An arginine juts from a strand in the middle of the binding site, where two aspartates of the starting antibody pair with its positive charge. It belongs to the target, a YbaB/EbfC DNA-binding family protein from Nocardia.

Target sequence: MVVDGVPVTVMIERPEVDRAGIAWRCRLRVVRGNGRLEQSQVVGGSAGAVLQQALDLAGERLGVSEEVLLGGADVGGILG

Starting antibody Fv: VH: QVQLQESGPGLVKPSETLSLTCTVSGFSVSEDDWHWVRQAPGKGLEWLGVITKYGFKSYNTPFTSRLTISVDTSKNQFSLKLSSVTAADTAVYYCARDGDNETLHWGQGTLVTVSS VL: EIVLTQSPDFQSVTPKEKVTITCRASQSINDLLHWYQQKPDQSPKLLIKHASTLESGIPSRFSGSGSGTDFTLTINSLEAEDAATYYCQQDFEYPYTFGQGTKLEIK

Folding the sequences together gives this model.
Amino acid sequence: MVVDGVPVTVMIERPEVDRAGIAWRCRLRVVRGNGRLEQSQVVGGSAGAVLQQALDLAGERLGVSEEVLLGGADVGGILG
Amino acid sequence: QVQLQESGPGLVKPSETLSLTCTVSGFSVSEDDWHWVRQAPGKGLEWLGVITKYGFKSYNTPFTSRLTISVDTSKNQFSLKLSSVTAADTAVYYCARDGDNETLHWGQGTLVTVSS
Amino acid sequence: EIVLTQSPDFQSVTPKEKVTITCRASQSINDLLHWYQQKPDQSPKLLIKHASTLESGIPSRFSGSGSGTDFTLTINSLEAEDAATYYCQQDFEYPYTFGQGTKLEIK
């Protein structure tokens, strides 16, 4: 996708759960137009919760709505 | 068992480029994220940067103009170059693996001294 | 950048006593806080991951707790070999950051 005239890649990796089956975690990676990588992790009680948190965080970092993120056909990501 | 081994010159002159290599055994360098961390003598730990399995990089802010991290998949290695070094860059340098939503797995470290 | 502040910087402790080390994060990092032990001339050794999960091969006298901003490492009966420097580390986001360290010595 393109944000403020700059290509951006958003990657949300497959959520993983701990061995106790309680905490789910996934990585959000954002690559800016010059190849600069930003990464965060989100934690939640389910795969769906953590995916939603990753989407929310991506929207905050890019200043765009979830609809824009999901409508970006060229969003490169690993979803599990 | 994955093993990480740092290698490179132990002595570097001021203003030159510090260059280190981490050789990875038991795992493919192309499948995980690879980090460099350093520790000045008697001081704490300082994260330098990462190269991901996708080839994207992030450098800690003080190093963005001087640091390069790269991967050589044919040798199963990743490397660090730090340009324009000073005595403040004297440290033990660690390479580290970050592969599966866990924490860093460290090499044994190598001391690099910056001195005339 | 997320700052991790450990307390205390230094502690001299009698064997068999309980030791508590704290780490405070400058913002919420959920449970993405890890504890390492470092002895002289050695690389850091992972003790606790994700605030409370004991790493395989680590003695059960080590435990961790906390979430959000306040985290604690506990040693429930100090052994002589536990004399070391302890670091907390976050991987909530880049740059990864470490606490300044807590040095434990045996009286």

Residues are numbered sequentially along each chain, not by an antibody scheme. Every structure and every effect on binding here is computed by a model rather than measured.

Problem 1. What does isoleucine in place of light-chain Phe92 do to the starting design?

Solution. The mutation is predicted to strengthen binding. Both residues hydrogen-bond backbone to backbone with target Gln41, a link that needs no aromatic ring. The differences lie elsewhere: the backbone of heavy-chain Gly99 gains a bond to target Arg27, heavy-chain Asp100 settles against target Glu16 and near the like-charged Glu13, and light-chain Glu93 loses target Ser40 and Arg61. These mixed shifts do not clearly explain the gain. This CDR-L3 mutant becomes the best design so far.

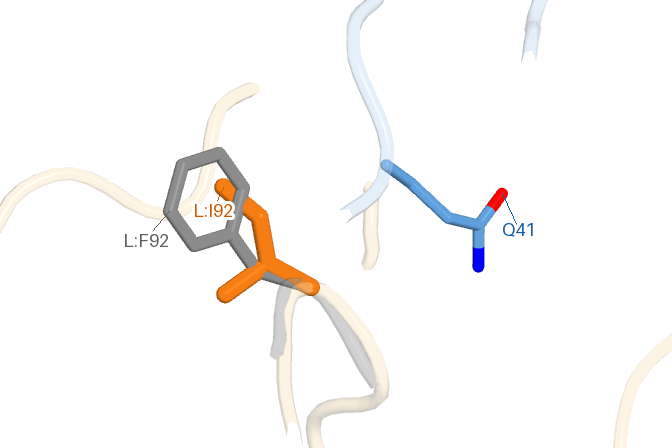
Isoleucine (orange) in place of light-chain Phe92 (gray), with target Gln41 (blue). These views use one predicted model apiece and draw its polar contacts as dashes; a bond that most other predictions lack is treated as absent in the text.

Problem 2. How does tyrosine fare in place of light-chain His50, in CDR-L2?

Solution. It is predicted to weaken binding. Histidine both lies against target Arg25 and hydrogen-bonds to it, whereas tyrosine keeps only the packing. The longer side chain probably puts its polar group in the wrong spot. Histidine stays.

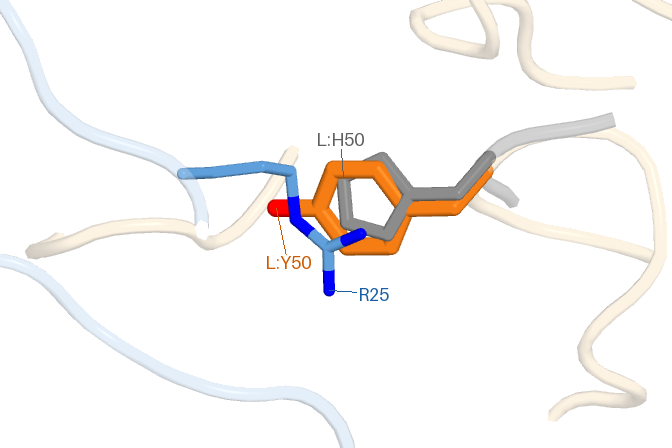
Tyrosine in place of light-chain His50, beside target Arg25.

Problem 3. What follows from phenylalanine in place of heavy-chain Tyr54, together with arginine in place of heavy-chain Asn101?

Solution. Predicted binding is about the same. In CDR-H3, arginine forms salt bridges with target Glu13 and Glu16 but gives up asparagine's hydrogen bonds to target Val17 and Arg25. In CDR-H2, phenylalanine loses tyrosine's contact with target Met11 and, lacking a hydroxyl, its bond to target Glu13. Gains and losses may cancel, and neither mutation is kept.

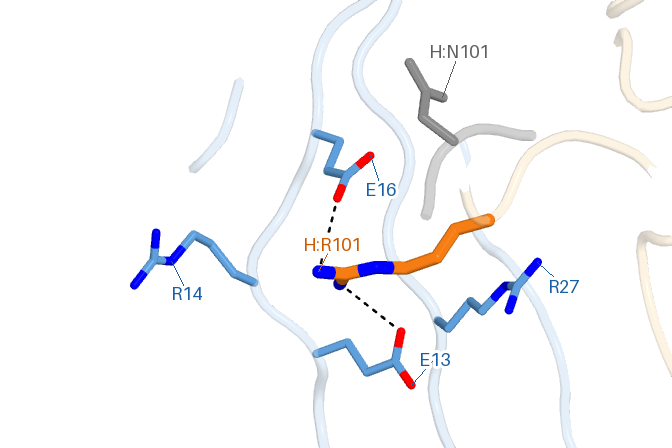
Arginine in place of heavy-chain Asn101, with target Glu13, Arg14, Glu16 and Arg27, the old binder overlaid on the new pose.

Problem 4. Do arginine in place of heavy-chain Lys57 and aspartate in place of heavy-chain Glu102 alter binding?

Solution. The pair leaves modelled binding essentially unchanged. Both mutations preserve charge at the fringe of the interface: before and after, the first position only grazes target Gly35 and Leu37, and the second target Arg27. Light-chain Glu93 regains its salt bridge to target Arg61 without evident benefit. The mutant is set aside.

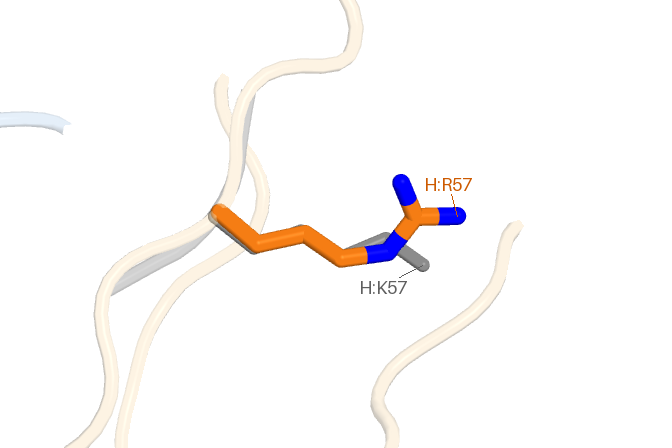
Arginine in place of heavy-chain Lys57, with no target residue near enough to draw.

Problem 5. What happens with leucine in place of light-chain Tyr94, in CDR-L3?

Solution. Binding is predicted to strengthen. Leucine keeps the packing against target Leu37 and Gln39 and the backbone bond to the latter. Tyrosine's side-chain hydrogen bond to that glutamine disappears, but light-chain Tyr96 now supplies one. The smaller residue may let its neighbor reach the target. Leucine is carried forward alongside light-chain Ile92.

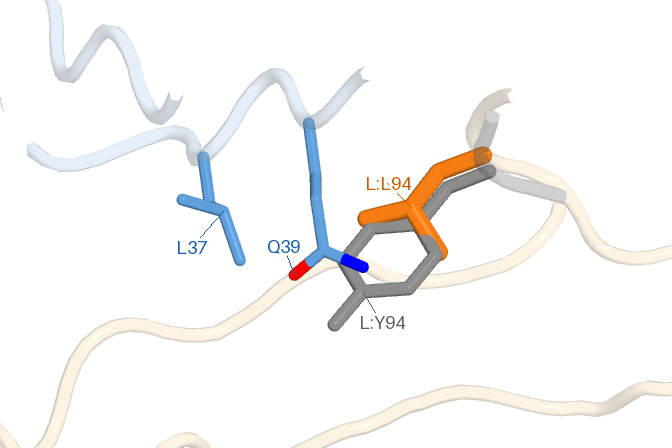
Leucine in place of light-chain Tyr94, with target Leu37 and Gln39.

Problem 6. How does serine serve in place of light-chain Asn30, in CDR-L1?

Solution. It makes no appreciable difference to predicted binding. Either small polar residue rests against target Val43, so the amide seems to add nothing special. Asparagine is retained.

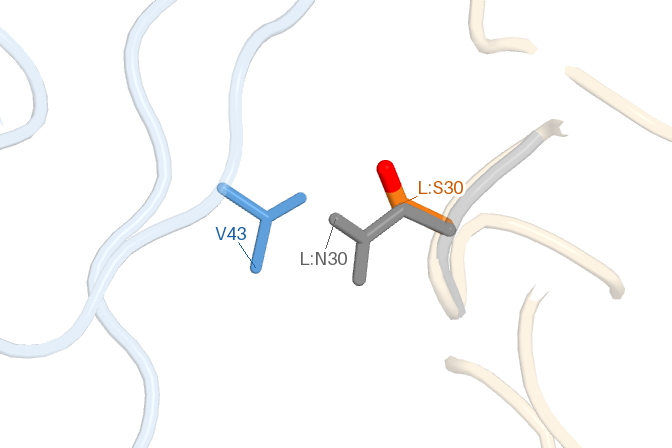
Serine in place of light-chain Asn30, next to target Val43.

Problem 7. What is the effect of threonine in place of light-chain Asp31?

Solution. Computed binding holds steady. Aspartate forms a salt bridge with target Arg25, while neutral threonine merely brushes target Val43. Light-chain Leu32 now leans on the arginine, which may offset the loss. The mutation is not adopted.

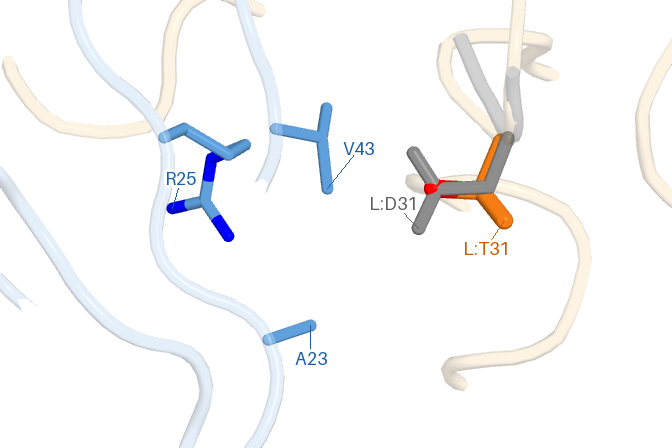
Threonine in place of light-chain Asp31, with target Ala23, Arg25 and Val43.

Problem 8. And valine in place of light-chain Asp31?

Solution. Again, predicted binding scarcely moves. The salt bridge gives way to glancing contacts with target Ala23 and Val43, while light-chain Leu32 meets target Arg25 and light-chain His50 bonds to target Asp18. With two uncharged replacements tolerated, the bridge appears dispensable. The best design so far still keeps its aspartate.

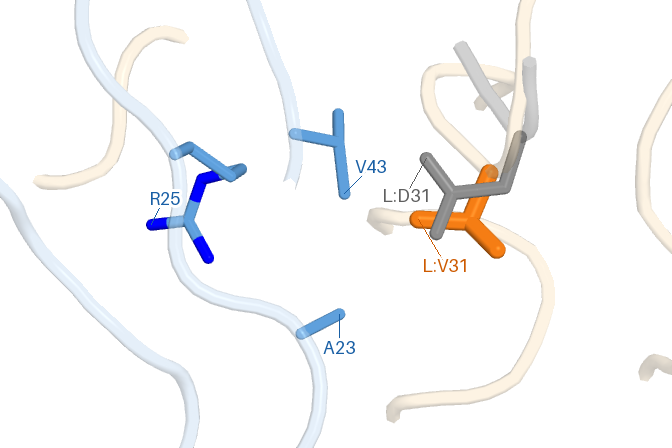
Valine in place of light-chain Asp31, with target Ala23, Arg25 and Val43.

Problem 9. What comes of leucine in place of heavy-chain Asn101?

Solution. The mutant is expected to bind about as well as the best design so far. Asparagine touches target Glu16 and bonds to the backbone of target Val17; leucine spreads across target Glu16, Arg25, Cys26, Arg27 and Gln41. The broader packing may only repay the loss of that bond and of one between light-chain Asp91 and target Gln41. Asparagine remains.

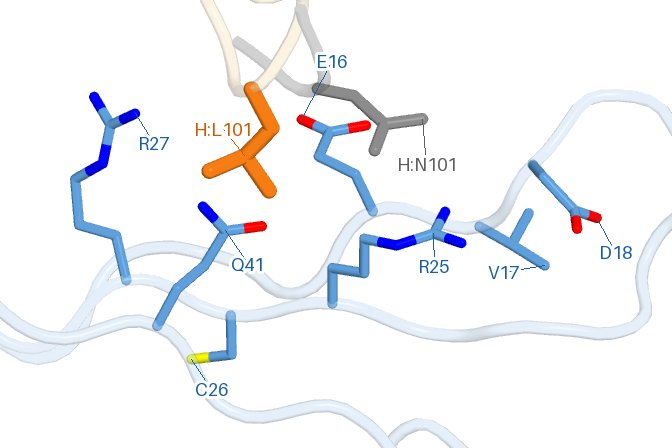
Leucine in place of heavy-chain Asn101, among target Glu16, Val17, Arg25, Cys26, Arg27 and Gln41.

Problem 10. How does binding respond to aspartate in place of heavy-chain Phe56, in CDR-H2?

Solution. It stays roughly level in the prediction. Phenylalanine covers a hydrophobic patch of target Met11, Val31 and Leu37, of which aspartate reaches only the valine. Trading a ring for a charge on such a surface would ordinarily be costly, and the contacts do not explain the tolerance. Phenylalanine is kept.

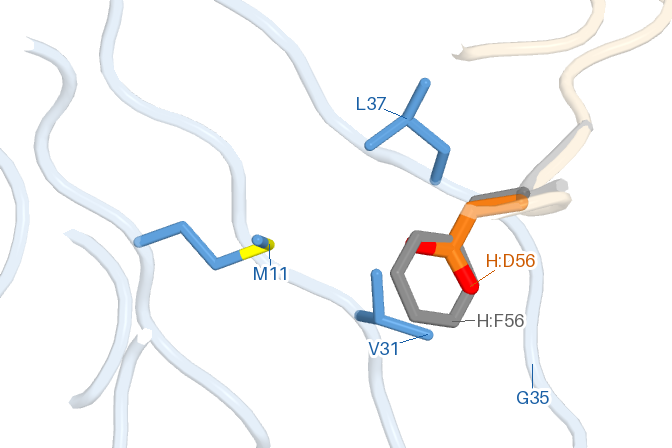
Aspartate in place of heavy-chain Phe56, with target Met11, Val31, Gly35 and Leu37.

Problem 11. What results from arginine in place of heavy-chain Tyr54, combined with phenylalanine in place of heavy-chain Asp100?

Solution. Together they are predicted to strengthen binding. Arginine rests on target Met11 just as tyrosine does. In CDR-H3, aspartate sits close to the like charges of target Glu13 and Glu16; phenylalanine removes that repulsion and lies across target Glu16, Arg25, Cys26, Arg27 and Gln41, while heavy-chain Asn101 loses its hold on target Glu16 and Val17. The carbon stems of long polar side chains can make a good bed for a ring. That is a plausible source of the gain, though this mutant cannot separate the two mutations. Both enter the best design so far.

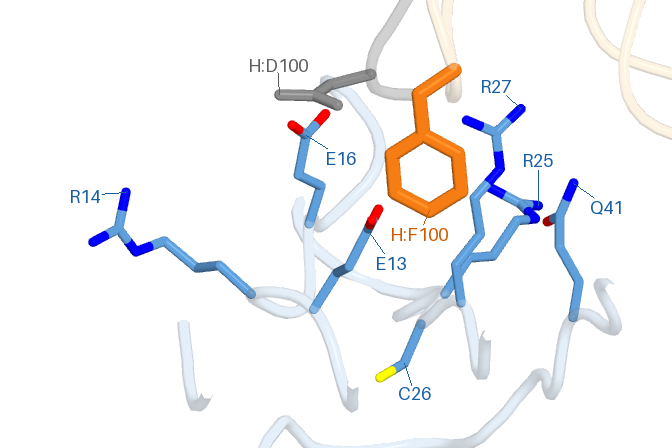
Phenylalanine in place of heavy-chain Asp100, with target Glu13, Glu16, Arg25, Cys26, Arg27 and Gln41.

Problem 12. In this setting, what does tyrosine do in place of light-chain Leu94?

Solution. Restoring it is predicted to weaken binding. Tyrosine keeps the same packing partners and recovers its hydrogen bond to target Gln39, but light-chain Tyr96 loses its own. This mirrors the earlier exchange and suggests that light-chain Tyr96 is the better partner for the glutamine. Leucine stays.

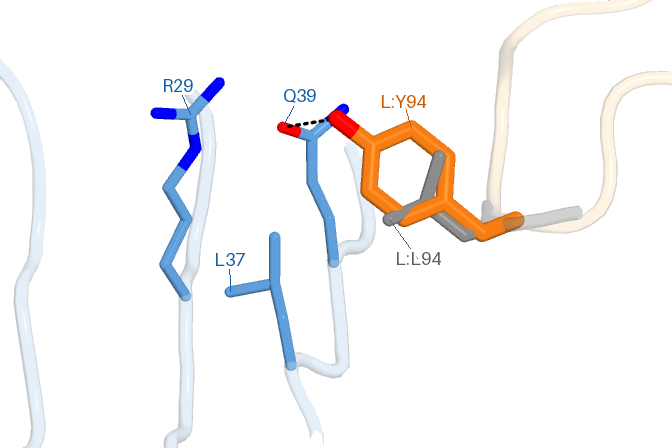
Tyrosine in place of light-chain Leu94, with target Arg29, Leu37 and Gln39.

Problem 13. What about tyrosine in place of heavy-chain Ser58, plus serine in place of light-chain Leu94?

Solution. This pair is predicted to weaken binding severely. Beforehand, both positions press on target Leu37, the heavy-chain serine also bonding to its backbone and the light-chain leucine to that of target Gln39. The mutant cannot be placed reliably on the target, so its contacts are unknown. A bulky tyrosine may crowd the site while the new serine removes hydrophobic cover, but neither can be blamed alone. Both are dropped.

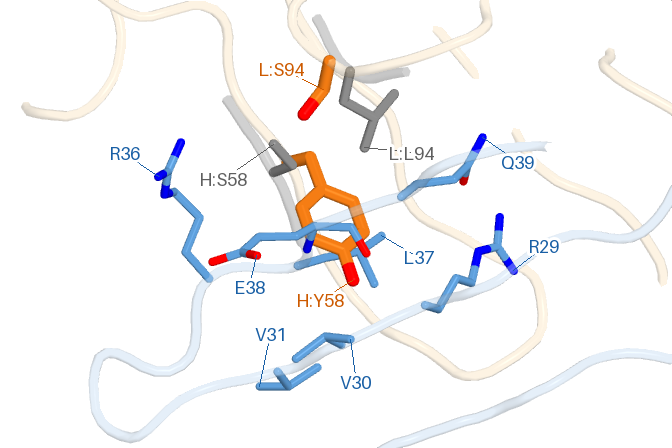
Tyrosine in place of heavy-chain Ser58 and serine in place of light-chain Leu94, overlaid on the earlier design's pose near target Arg29, Val31, Leu37 and Gln39.

Problem 14. How does tyrosine compare in place of heavy-chain Phe100?

Solution. The added hydroxyl is predicted to weaken binding. Tyrosine keeps target Glu16 and Arg27 but shifts toward target Glu13 and Arg14, bonding to the latter's backbone and leaving target Arg25, Cys26 and Gln41. The new bond apparently does not make up for that packing. Phenylalanine is retained.

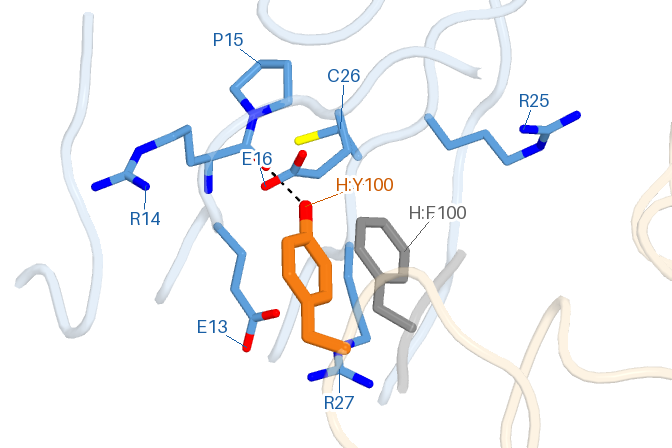
Tyrosine in place of heavy-chain Phe100, with target Glu13, Arg14, Glu16, Arg25, Cys26 and Arg27.

Problem 15. What do isoleucine in place of heavy-chain Phe100 and phenylalanine in place of light-chain Tyr96 bring?

Solution. They are predicted to weaken binding. Of the ring's former partners, the shorter, branched isoleucine reaches only target Glu16. Without a hydroxyl, light-chain Phe96 forfeits the hydrogen bonds to target Arg27 and Gln39 and just skims the glutamine. Either loss could be responsible, and neither mutation goes forward.

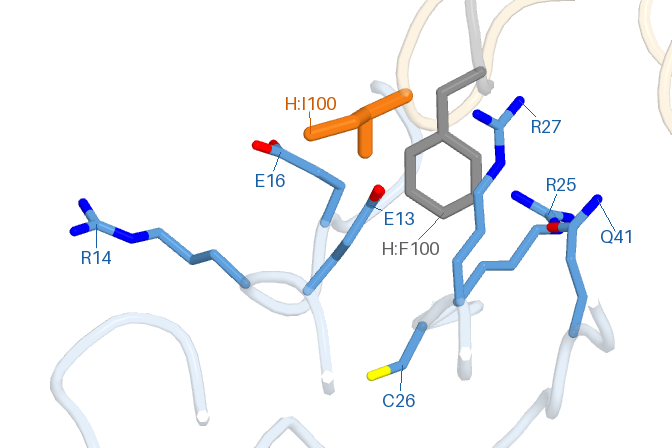
Isoleucine in place of heavy-chain Phe100, with target Glu16, Arg25, Cys26, Arg27 and Gln41.

Problem 16. What is the effect of lysine in place of heavy-chain Arg54?

Solution. Little change in binding is predicted. Lysine exchanges arginine's contact with target Met11 for a salt bridge to target Asp74, apparently an even trade. Arginine remains.

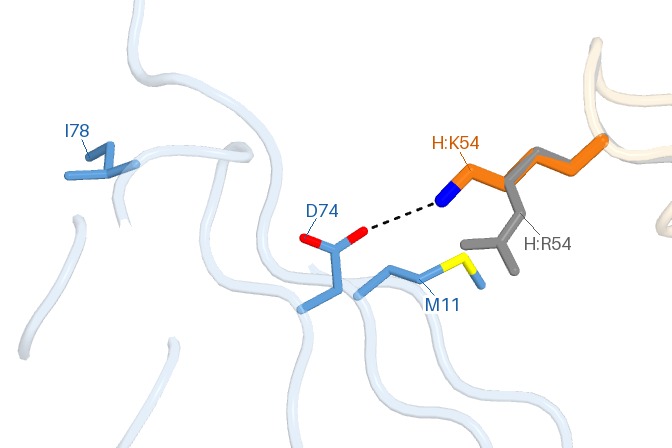
Lysine in place of heavy-chain Arg54, with target Met11, Asp74 and Ile78.

The best design overall is the mutant of Problem 11, carrying light-chain Ile92 and Leu94 with heavy-chain Arg54 and Phe100. Together these are predicted to strengthen binding greatly over the start.

Final sequence: VH: QVQLQESGPGLVKPSETLSLTCTVSGFSVSEDDWHWVRQAPGKGLEWLGVITKRGFKSYNTPFTSRLTISVDTSKNQFSLKLSSVTAADTAVYYCARDGFNETLHWGQGTLVTVSS VL: EIVLTQSPDFQSVTPKEKVTITCRASQSINDLLHWYQQKPDQSPKLLIKHASTLESGIPSRFSGSGSGTDFTLTINSLEAEDAATYYCQQDIELPYTFGQGTKLEIK

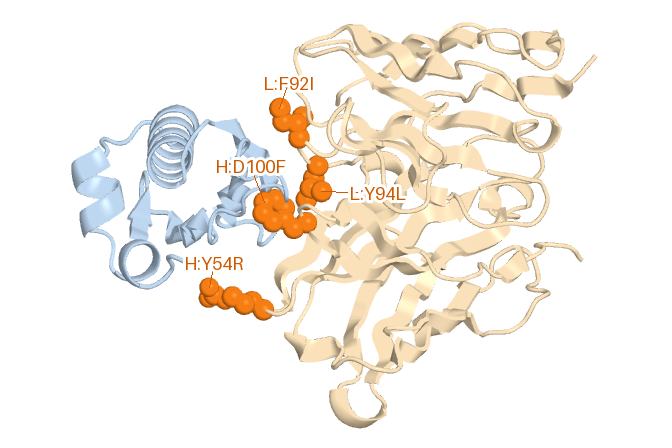
The whole final complex, with the target pale blue, the binder pale orange and the side chains that differ from the start as orange spheres.

Against this target, the predictions favor a plain aromatic ring at heavy-chain position 100, lying across target Glu16, Arg25, Cys26, Arg27 and Gln41. In the light chain they favor isoleucine at 92, leucine at 94 against target Leu37, and histidine at 50 to bond with target Arg25, probably along with tyrosine at 96 to bond with target Arg27 and Gln39. The modelled interface also rests on backbone hydrogen bonds to target Leu37, Gln39 and Gln41, and on heavy-chain Asp33 and Asp98 pairing with target Arg27, though no mutant tests those aspartates.

Light-chain positions 30 and 31 and heavy-chain positions 54, 56, 57, 101 and 102 appear more forgiving. The predictions advise against tyrosine at light-chain 50 or 94 or heavy-chain 100, against combining heavy-chain Ile100 with light-chain Phe96, and above all against pairing a bulky heavy-chain Tyr58 with a small, polar light-chain Ser94 beside target Leu37.